Side-chain replacements in an antibody Fv directed at a very-short-patch-repair endonuclease

The target was a very-short-patch-repair endonuclease from Saccharopolyspora, or possibly one domain of it: MDGRAESIPESVLRVELNLRGLDPTSQLEVFAEGRFIARVDLAFPAERVAVEYDGHWHAGPEQFRRDEARRLRLNESGWIVIVVTNKHMQTSIDHVVSSIHEALTHRRNGSFN

The starting binder was an Fv comprising heavy (HC) and light (LC) variable domains: VH: QVQLVQSGAEVKKPGSSVKVSCKASGGSLSNDYVSWVRQAPGQGLEWMGWIFPFYGVPNYAQKFQGRVIITADESSNTAYMELNSLKSEDTAVYYCAKYDPEKINLLIYLDPHIFNIWGQGTMVTVSS VL: DIVLTQTPLSLPVSLGDQASISCRSSQSVLKGNGYNYLHWYLQKPGQSPKLLIYKASNRFSGVPDRFSGSGSGTDFTLKISRVEAEDLGVYFCSQNYDPDLVTFGAGTKLELK

A model of the two together, with the target as the first chain:
């Protein structure tokens, strides 16, 4: 159970994004007001967009609640969090890329300052 | 497209319980939130709670704590809402509802509570 | 709880009229990610509610462009540029700023004069 290392699906997702001209930062530690918030799988730090793979196929209710709380903390710190499942990677990768572009465009147009 | 089909109308006596089913077709409920929302005759909508079926994790609105039990059965692709200790004020149409995104969820915790798929509703009448 | 106050509660119209419905939230529903978690539903007589607008201003698939949503923070508006017979029914706003609590406005009945 290695919850902090880049998983094989996360590596595949990063490569798929790289092939489409996106260059996220892997395993970025996010801080707000000097406090650690979370380590995100893939990030666009300037735009505060996080892309996370949800691979909790066998995780129990406690891990689910921890993951939800973690993503809420990211959201409350001003991050857009895009959650990608295995199904999205297999059948919907173009929608994943489109969602990332929409989020990046939203941030670059200054809607958040 | 996911479709939600609910069990039929029920007439109940005060003090009894009702269990309404919500069966999905055209997609799995397992990795999606399912919410229950009720509407008394001539009234607005009232959210009762949700469940995430894969983990069996429910969350209830405070008003219904202790009276409502929301469950799911992955093998039958069905969610259930049981309301105990029924009162005449519980007479309502009960809906199951869920989110089925056109695009990837931007935040799984928040987007899944945008209800674009609704069951047909189940009328529960509580009368002496 | 976040209370949503809709005005008016009843809106008599003639077909072809412009209609405007207000939803005011007791606290801001604007998240740090820049999205307003305020949505609009239409319930026609004898039917389940149907999603029209999500996150303040996004039309759901298949919703005609005569429907538009606007606003941010606490004040939101749904506009119908030309009311058609199929638009009659009760309109509800809804919020899910807190993922553990969903609330609805009391509804606005759009009806013929």
């Amino acid at each position: 159970m290695d919850g902090r290392a880049e998983s094989i699906p996360e590596s595949v997702l990063r490569v798929e994004l790289n092939l489409r001209g996106l260059d996220p930062t892997s395993q970025l530690e996010v801080f707000a007001e000097g406090r650690f918030i979370a380590r995100v799988d893939l990030a666009f730090p300037a735009e505060r967009v996080a892309v996370e793979y949800d691979g909790h196929w066998h995780a129990g209710p406690e891990q689910f609640r921890r993951d939800e709380a973690r993503r809420l903390r990211l959201n409350e710190s001003g991050w857009i969090v895009i959650v990608v499942t295995n199904k999205h990677m297999q059948t919907s990768i173009d929608h994943v890329v489109s969602s990332i572009h929409e989020a990046l465009t939203h941030r670059r147009n200054g809607s958040f300052n | 497209q996911v479709q939600l089909v609910q069990s039929g109308a029920e007439v109940k006596k005060p003090g009894s319980s009702v269990k309404v089913s919500c069966k999905a077709s055209g997609g799995s409920l397992s990795n999606d939130y399912v919410s229950w929302v009720r509407q008394a005759p001539g009234q607005g909508l009232e959210w009762m709670g949700w469940i995430f079926p894969f983990y069996g994790v429910p969350n209830y609105a405070q008003k219904f704590q202790g009276r409502v039990i929301i469950t799911a059965d992955e093998s039958s692709n069905t969610a259930y809402m049981e309301l105990n200790s029924l009162k005449s004020e519980d007479t309502a149409v009960y809906y199951c509802a869920k989110y089925d995104p056109e695009k990837i969820n931007l935040l799984i915790y928040l987007d899944p509570h945008i209800f674009n798929i609704w069951g047909q509703g189940t009328m529960v009448t509580v009368s002496s | 709880d976040i209370v949503l106050t809709q005005t008016p509660l009843s809106l008599p119209v003639s077909l072809g009229d412009q209609a405007s419905i207000s939803c005011r939230s007791s606290q801001s529903v604007l998240k740090g990610n820049g999205y307003n978690y305020l949505h609009w539903y239409l319930q026609k007589p004898g039917q389940s509610p149907k999603l029209l607008i999500y996150k303040a201003s996004n039309r759901f698939s298949g919703v005609p462009d005569r429907f538009s949503g606007s606003g941010s923070g606490t004040d939101f508006t749904l506009k119908i540029s030309r009311v058609e017979a199929e638009d009659l029914g009760v309109y509800f706003c809804s919020q899910n700023y807190d993922p553990d609590l969903v609330t609805f406005g009391a509804g606005t009945k759009l009806e013929l004069k």

Numbering is sequential along each chain, and residues without an HC or LC prefix belong to the target. The site spanned a loop around H56, a helical stretch from P61 to E76, the I80–V83 strand, and further helical residues from H88 to R107. Initially, HC Y33, HC F52, HC Y55 and HC V57 surrounded F64, HC Y109 lay against E68 and L72, and LC N33 and LC Y35 met I80. All structures and outcomes described here were computed from predicted interfaces, not measured.

1. The combination of HC Y33L, HC L106F and LC G34Y had a strongly unfavorable predicted effect on binding. HC Y33 had packed against F64 and hydrogen-bonded to E68, whereas HC L106 had no stable contact and LC G34 only grazed H106. The variant could not be placed reliably. Leucine cannot supply the tyrosine's hydrogen bond, although either new aromatic ring might also have caused crowding.

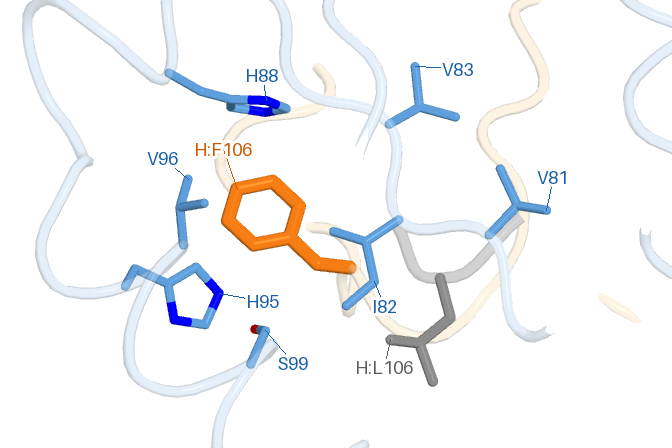
HC L106F is shown near target V81–V83, H95 and S99, with the old side chain gray, the new one orange and target residues blue. Here and below, any dashes link polar atoms that lie close in one sampled model; the text goes by what most predictions agree on, which may be fewer bonds.

2. Within the binder, HC I104L and HC L106I left predicted affinity essentially unchanged. In CDR-H3, HC L104 made a backbone hydrogen bond to H95, which the isoleucine had only brushed. HC I106 lightly touched H95, S99 and E102, and HC L107 gained packing on S99. These isomer exchanges preserved size and hydrophobicity but brought no net benefit, and neither was retained.

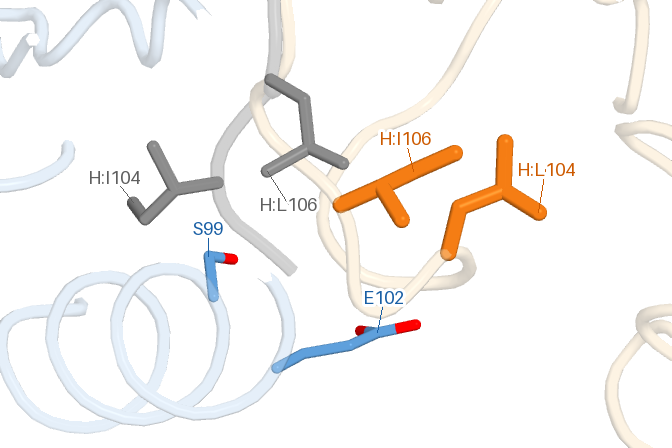
HC L106I and HC I104L are shown with target S99 and E102, the old binder superimposed on the new pose.

3. Against the running best, the variant with HC K103A, HC L110G and LC Y35F roughly tied on predicted affinity and was not adopted. Neither HC position held a stable contact afterwards, and only a glancing one with N75 was lost. LC F35 packed on I80 and H106 as tyrosine had, suggesting that the ring mattered more than its hydroxyl. LC N33 gained a backbone hydrogen bond with N75.

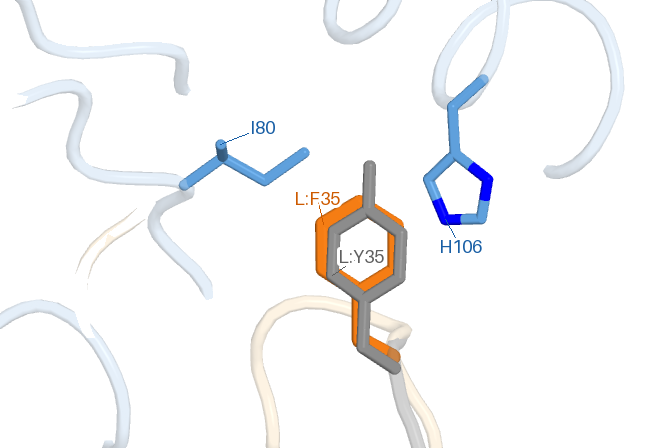
LC Y35F is shown beside target I80 and H106.

4. Following HC E102R and HC L110I, the binder was predicted to bind more weakly. The original residues had made only marginal contact with H95 and N75, respectively, and the variant had no dependable pose. Charge reversal or β-branching may have disturbed CDR-H3, but the contacts did not explain the loss.

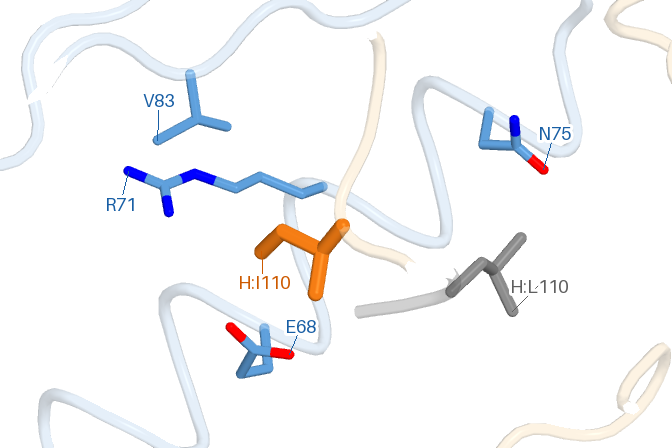
HC L110I is shown near target E68, R71, N75 and V83, with the variant superimposed on the earlier pose.

5. For HC I108F with LC N33F, the computed verdict was a large loss. HC I108 had lacked a stable contact, while LC N33 had packed against I80. No convincing complex was obtained. A phenyl ring may have been too bulky for the asparagine's place, although the HC replacement could equally have been responsible.

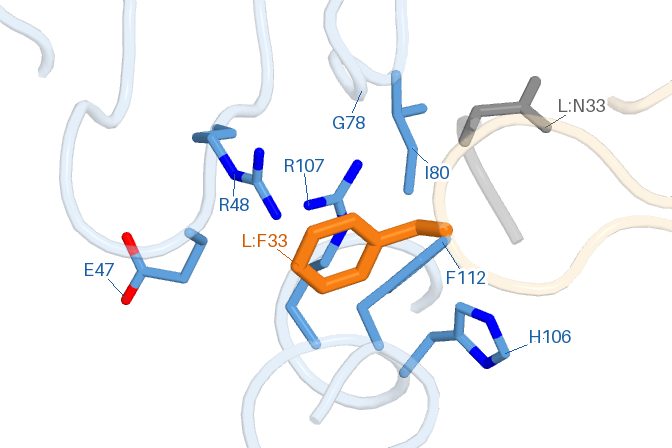
LC N33F is shown among target G78, I80, H106 and R107, with the variant superimposed on the earlier pose.

6. Compared with the running best, the HC L107I, LC N33S and LC Y35F variant ranked lower for predicted binding. HC I107 lost the leucine's slight contact with V81. LC S33 gave up packing on I80 while making backbone hydrogen bonds with N75 and R107, and LC F35 kept the tyrosine's contacts. Elsewhere, HC N105 gained a hydrogen bond to E102 and HC L110 packed on V83, but HC Y109 left L72. The new contacts apparently did not compensate for the lost packing.

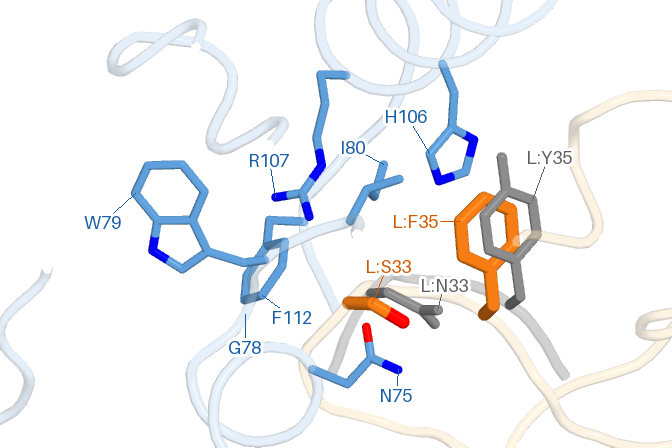
LC N33S and LC Y35F are shown with target N75, I80, H106 and R107.

7. The effect of HC Y55V and HC L107E on modelled binding was unfavorable. HC Y55, in CDR-H2, had packed on H56, A59, G60 and F64 and hydrogen-bonded to the H56 backbone, whereas HC L107 had only skimmed V81. The variant's placement was uncertain. Valine lacks the tyrosine's reach, and glutamate would put a charge near a hydrophobic strand, so either could have contributed.

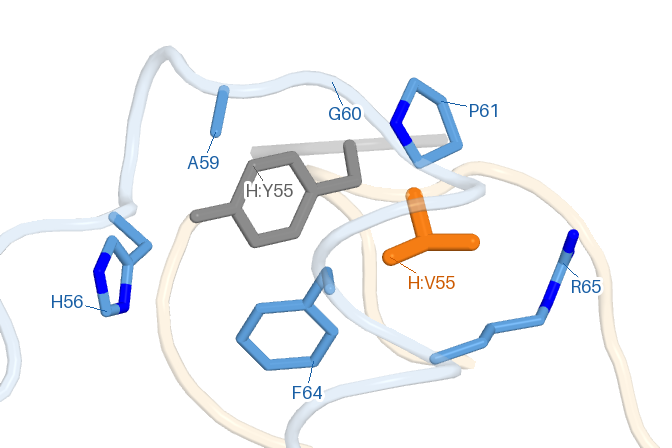
HC Y55V is shown near target H56, A59, G60 and F64.

8. Together, HC L110I and LC Y35D greatly decreased predicted affinity, leaving no reliable pose. Aspartate removed the ring that had covered I80 and H106 and introduced a charge beside a nonpolar side chain. Since phenylalanine had preserved those contacts, this was a plausible cause. However, HC L110I, at a position that had just touched N75, had also accompanied the loss in trial 4.

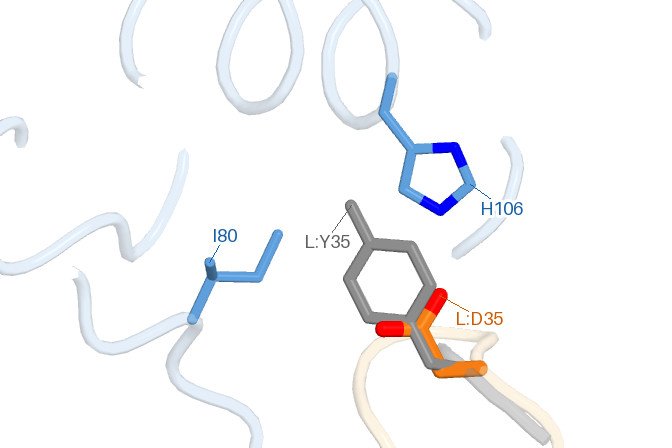
LC Y35D is shown with target I80 and H106, the variant superimposed on the earlier pose.

9. The HC L107I and HC P112Y variant won on predicted affinity and became the running best. Where leucine had merely grazed V81, HC I107 packed on I82, H88, H95 and V96 and made backbone hydrogen bonds with V83 and S99. HC Y112 lightly touched V83, T85 and H88, whereas the proline had held no stable contact. HC F54 and HC Y55 also gained contacts across H56–P61. Because HC I107 had not engaged the target in trial 6, its fit probably depended on context, perhaps a loop conformation permitted by removing the proline.

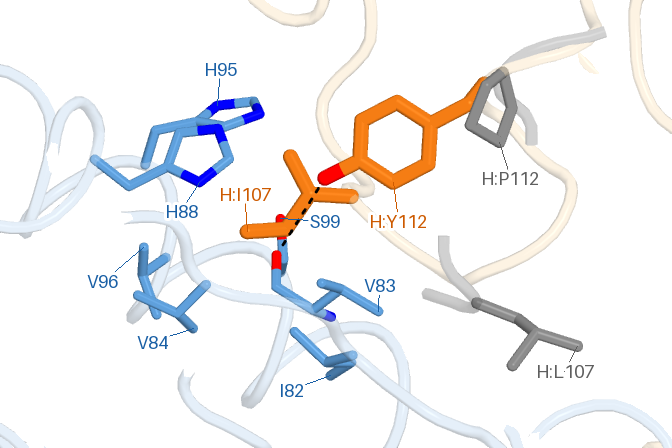
HC L107I and HC P112Y are shown with target I82, V83, H88, H95 and V96, the old binder superimposed on the new pose.

10. After HC Y55V, HC L106Y and LC P99M, the binder was expected to bind far more weakly, and no pose could be assigned with confidence. HC Y55 had spanned H56 to F64, HC L106 had packed on S99 and E102, and LC P99 had brushed L72. The result echoed both the shortening of HC Y55 in trial 7 and the aromatic replacement of HC L106 in trial 1, without isolating either.

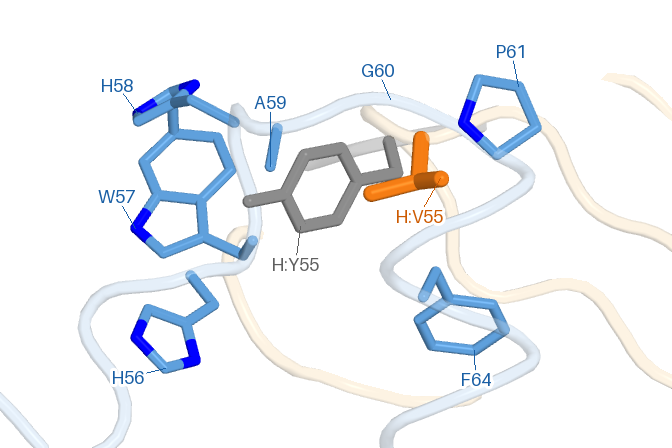
HC Y55V is shown beside target H56–P61 and F64.

11. For HC I104L with LC G32F, the prediction was a loss of affinity. HC L104 lacked the isoleucine's backbone hydrogen bond to H95. LC F32 added only a faint contact with R107 to those glycine had made with N75, E76 and G78. Although LC K31 gained a hydrogen bond to N75, HC P101 and HC I107 lost backbone hydrogen bonds to H95 and S99, and HC Y109 lost packing on E68. This suggested that CDR-H3 had become less well seated.

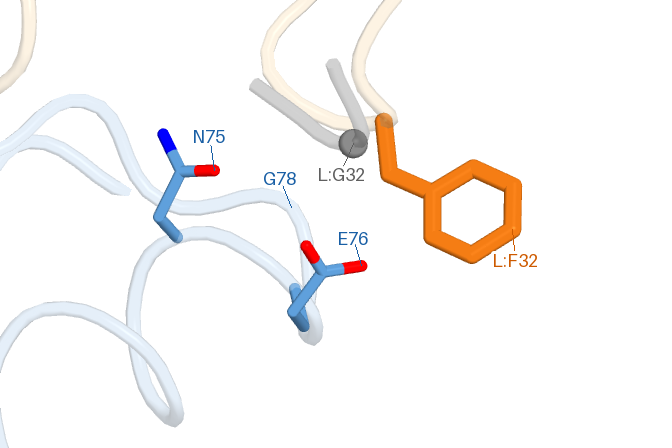
LC G32F is shown near target N75, E76 and G78.

12. Set against the running best, the HC F54M and LC Y97F variant ranked about equally for predicted binding and was not kept. Methionine retained packing on H56 but lost W57, while LC F97 touched E76 as lightly as tyrosine had. Neither the W57 contact nor the hydroxyl appeared essential.

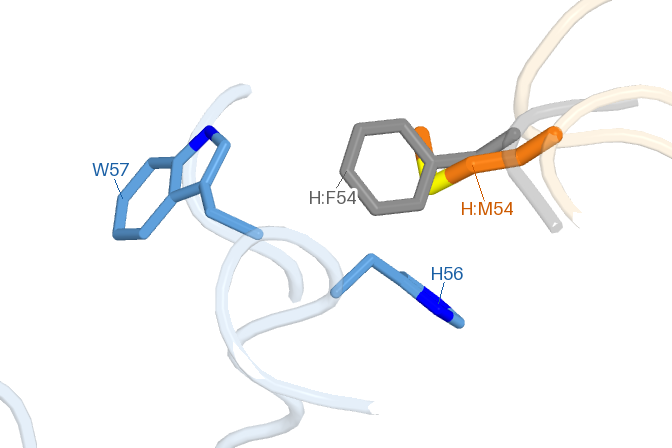
HC F54M is shown beside target H56 and W57.

13. The computed effect of HC Y33N and HC L106N on binding was unfavorable. HC N33 reached neither F64 nor E68, and HC N106 only skimmed the helix on which leucine had packed. HC Y112 gained a hydrogen bond to E68, but HC F52 left H56 and HC Y55 lost its hydrogen bonds to the H56 and A59 backbone. The small polar amides probably could not replace the larger nonpolar surfaces.

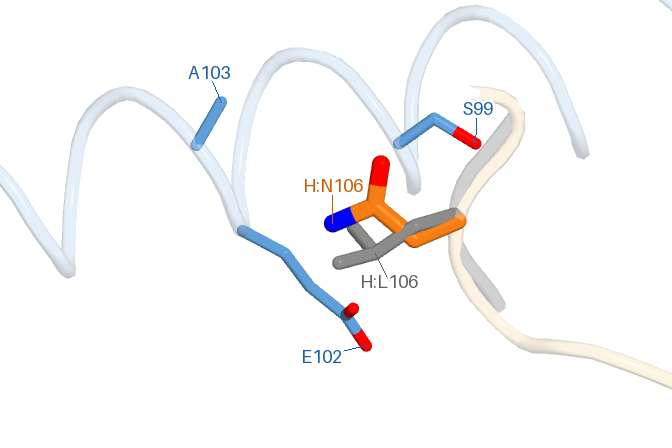
HC L106N is shown near target S99, E102 and A103.

14. Introducing HC P101E, HC L106I and LC Y35F increased predicted affinity, and all three were retained. HC P101 had offered only a backbone hydrogen bond to H95, whereas glutamate packed against and hydrogen-bonded to both H88 and H95, as suits a carboxylate near histidines. HC I106 kept packing on E102 but not S99, and LC F35 still covered I80 and H106. CDR-H2 gained contacts with R65 while losing some with H56, A59 and P61. HC P101E was the likeliest contributor, since the other two had appeared in neutral variants, but it was never tested alone.

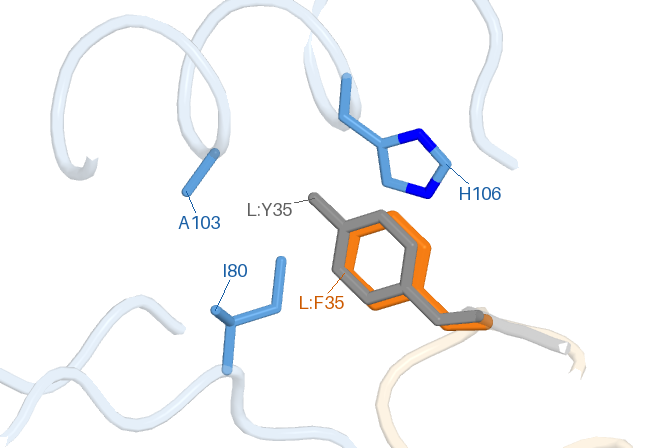
LC Y35F is shown with target I80, A103 and H106.

The best design overall carried HC P101E, HC L106I, HC L107I, HC P112Y and LC Y35F. It was predicted to bind far better than the starting Fv, with moderate confidence in the modelled interface.

Its sequence was: VH: QVQLVQSGAEVKKPGSSVKVSCKASGGSLSNDYVSWVRQAPGQGLEWMGWIFPFYGVPNYAQKFQGRVIITADESSNTAYMELNSLKSEDTAVYYCAKYDEEKINIIIYLDYHIFNIWGQGTMVTVSS VL: DIVLTQTPLSLPVSLGDQASISCRSSQSVLKGNGFNYLHWYLQKPGQSPKLLIYKASNRFSGVPDRFSGSGSGTDFTLKISRVEAEDLGVYFCSQNYDPDLVTFGAGTKLELK

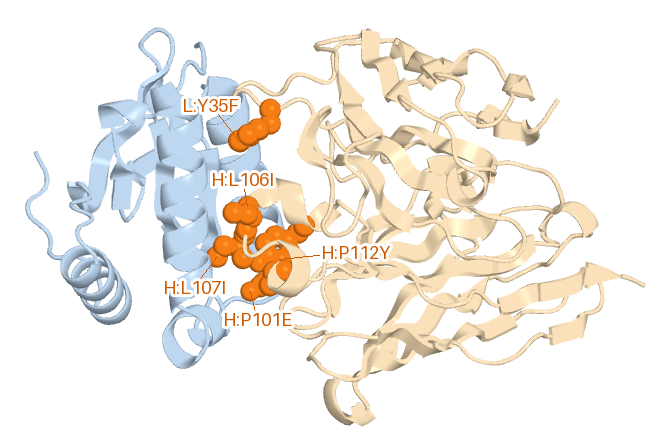
The final complex is shown with the target pale blue, the binder pale orange and the side chains that differ from the start as orange spheres.

For this target, the predictions favored aromatic residues around F64, notably tyrosine at HC 33, which also hydrogen-bonded to E68, and at HC 55. In CDR-H3, they favored glutamate at HC 101 facing H88 and H95, an aliphatic residue at HC 106, and isoleucine at HC 107 against I82 and V96, accompanied by tyrosine at HC 112. HC Y109 bridged the E68–L72 helix and the V81–V83 strand. Near I80, asparagine at LC 33 and either aromatic ring tested at LC 35 were favored. Although each was tested only in combination, the replacements to avoid appeared to be smaller residues at HC 33 and HC 55, charge at HC 107 or LC 35, isoleucine at HC 110, and aromatic bulk at HC 106 or LC 32–34.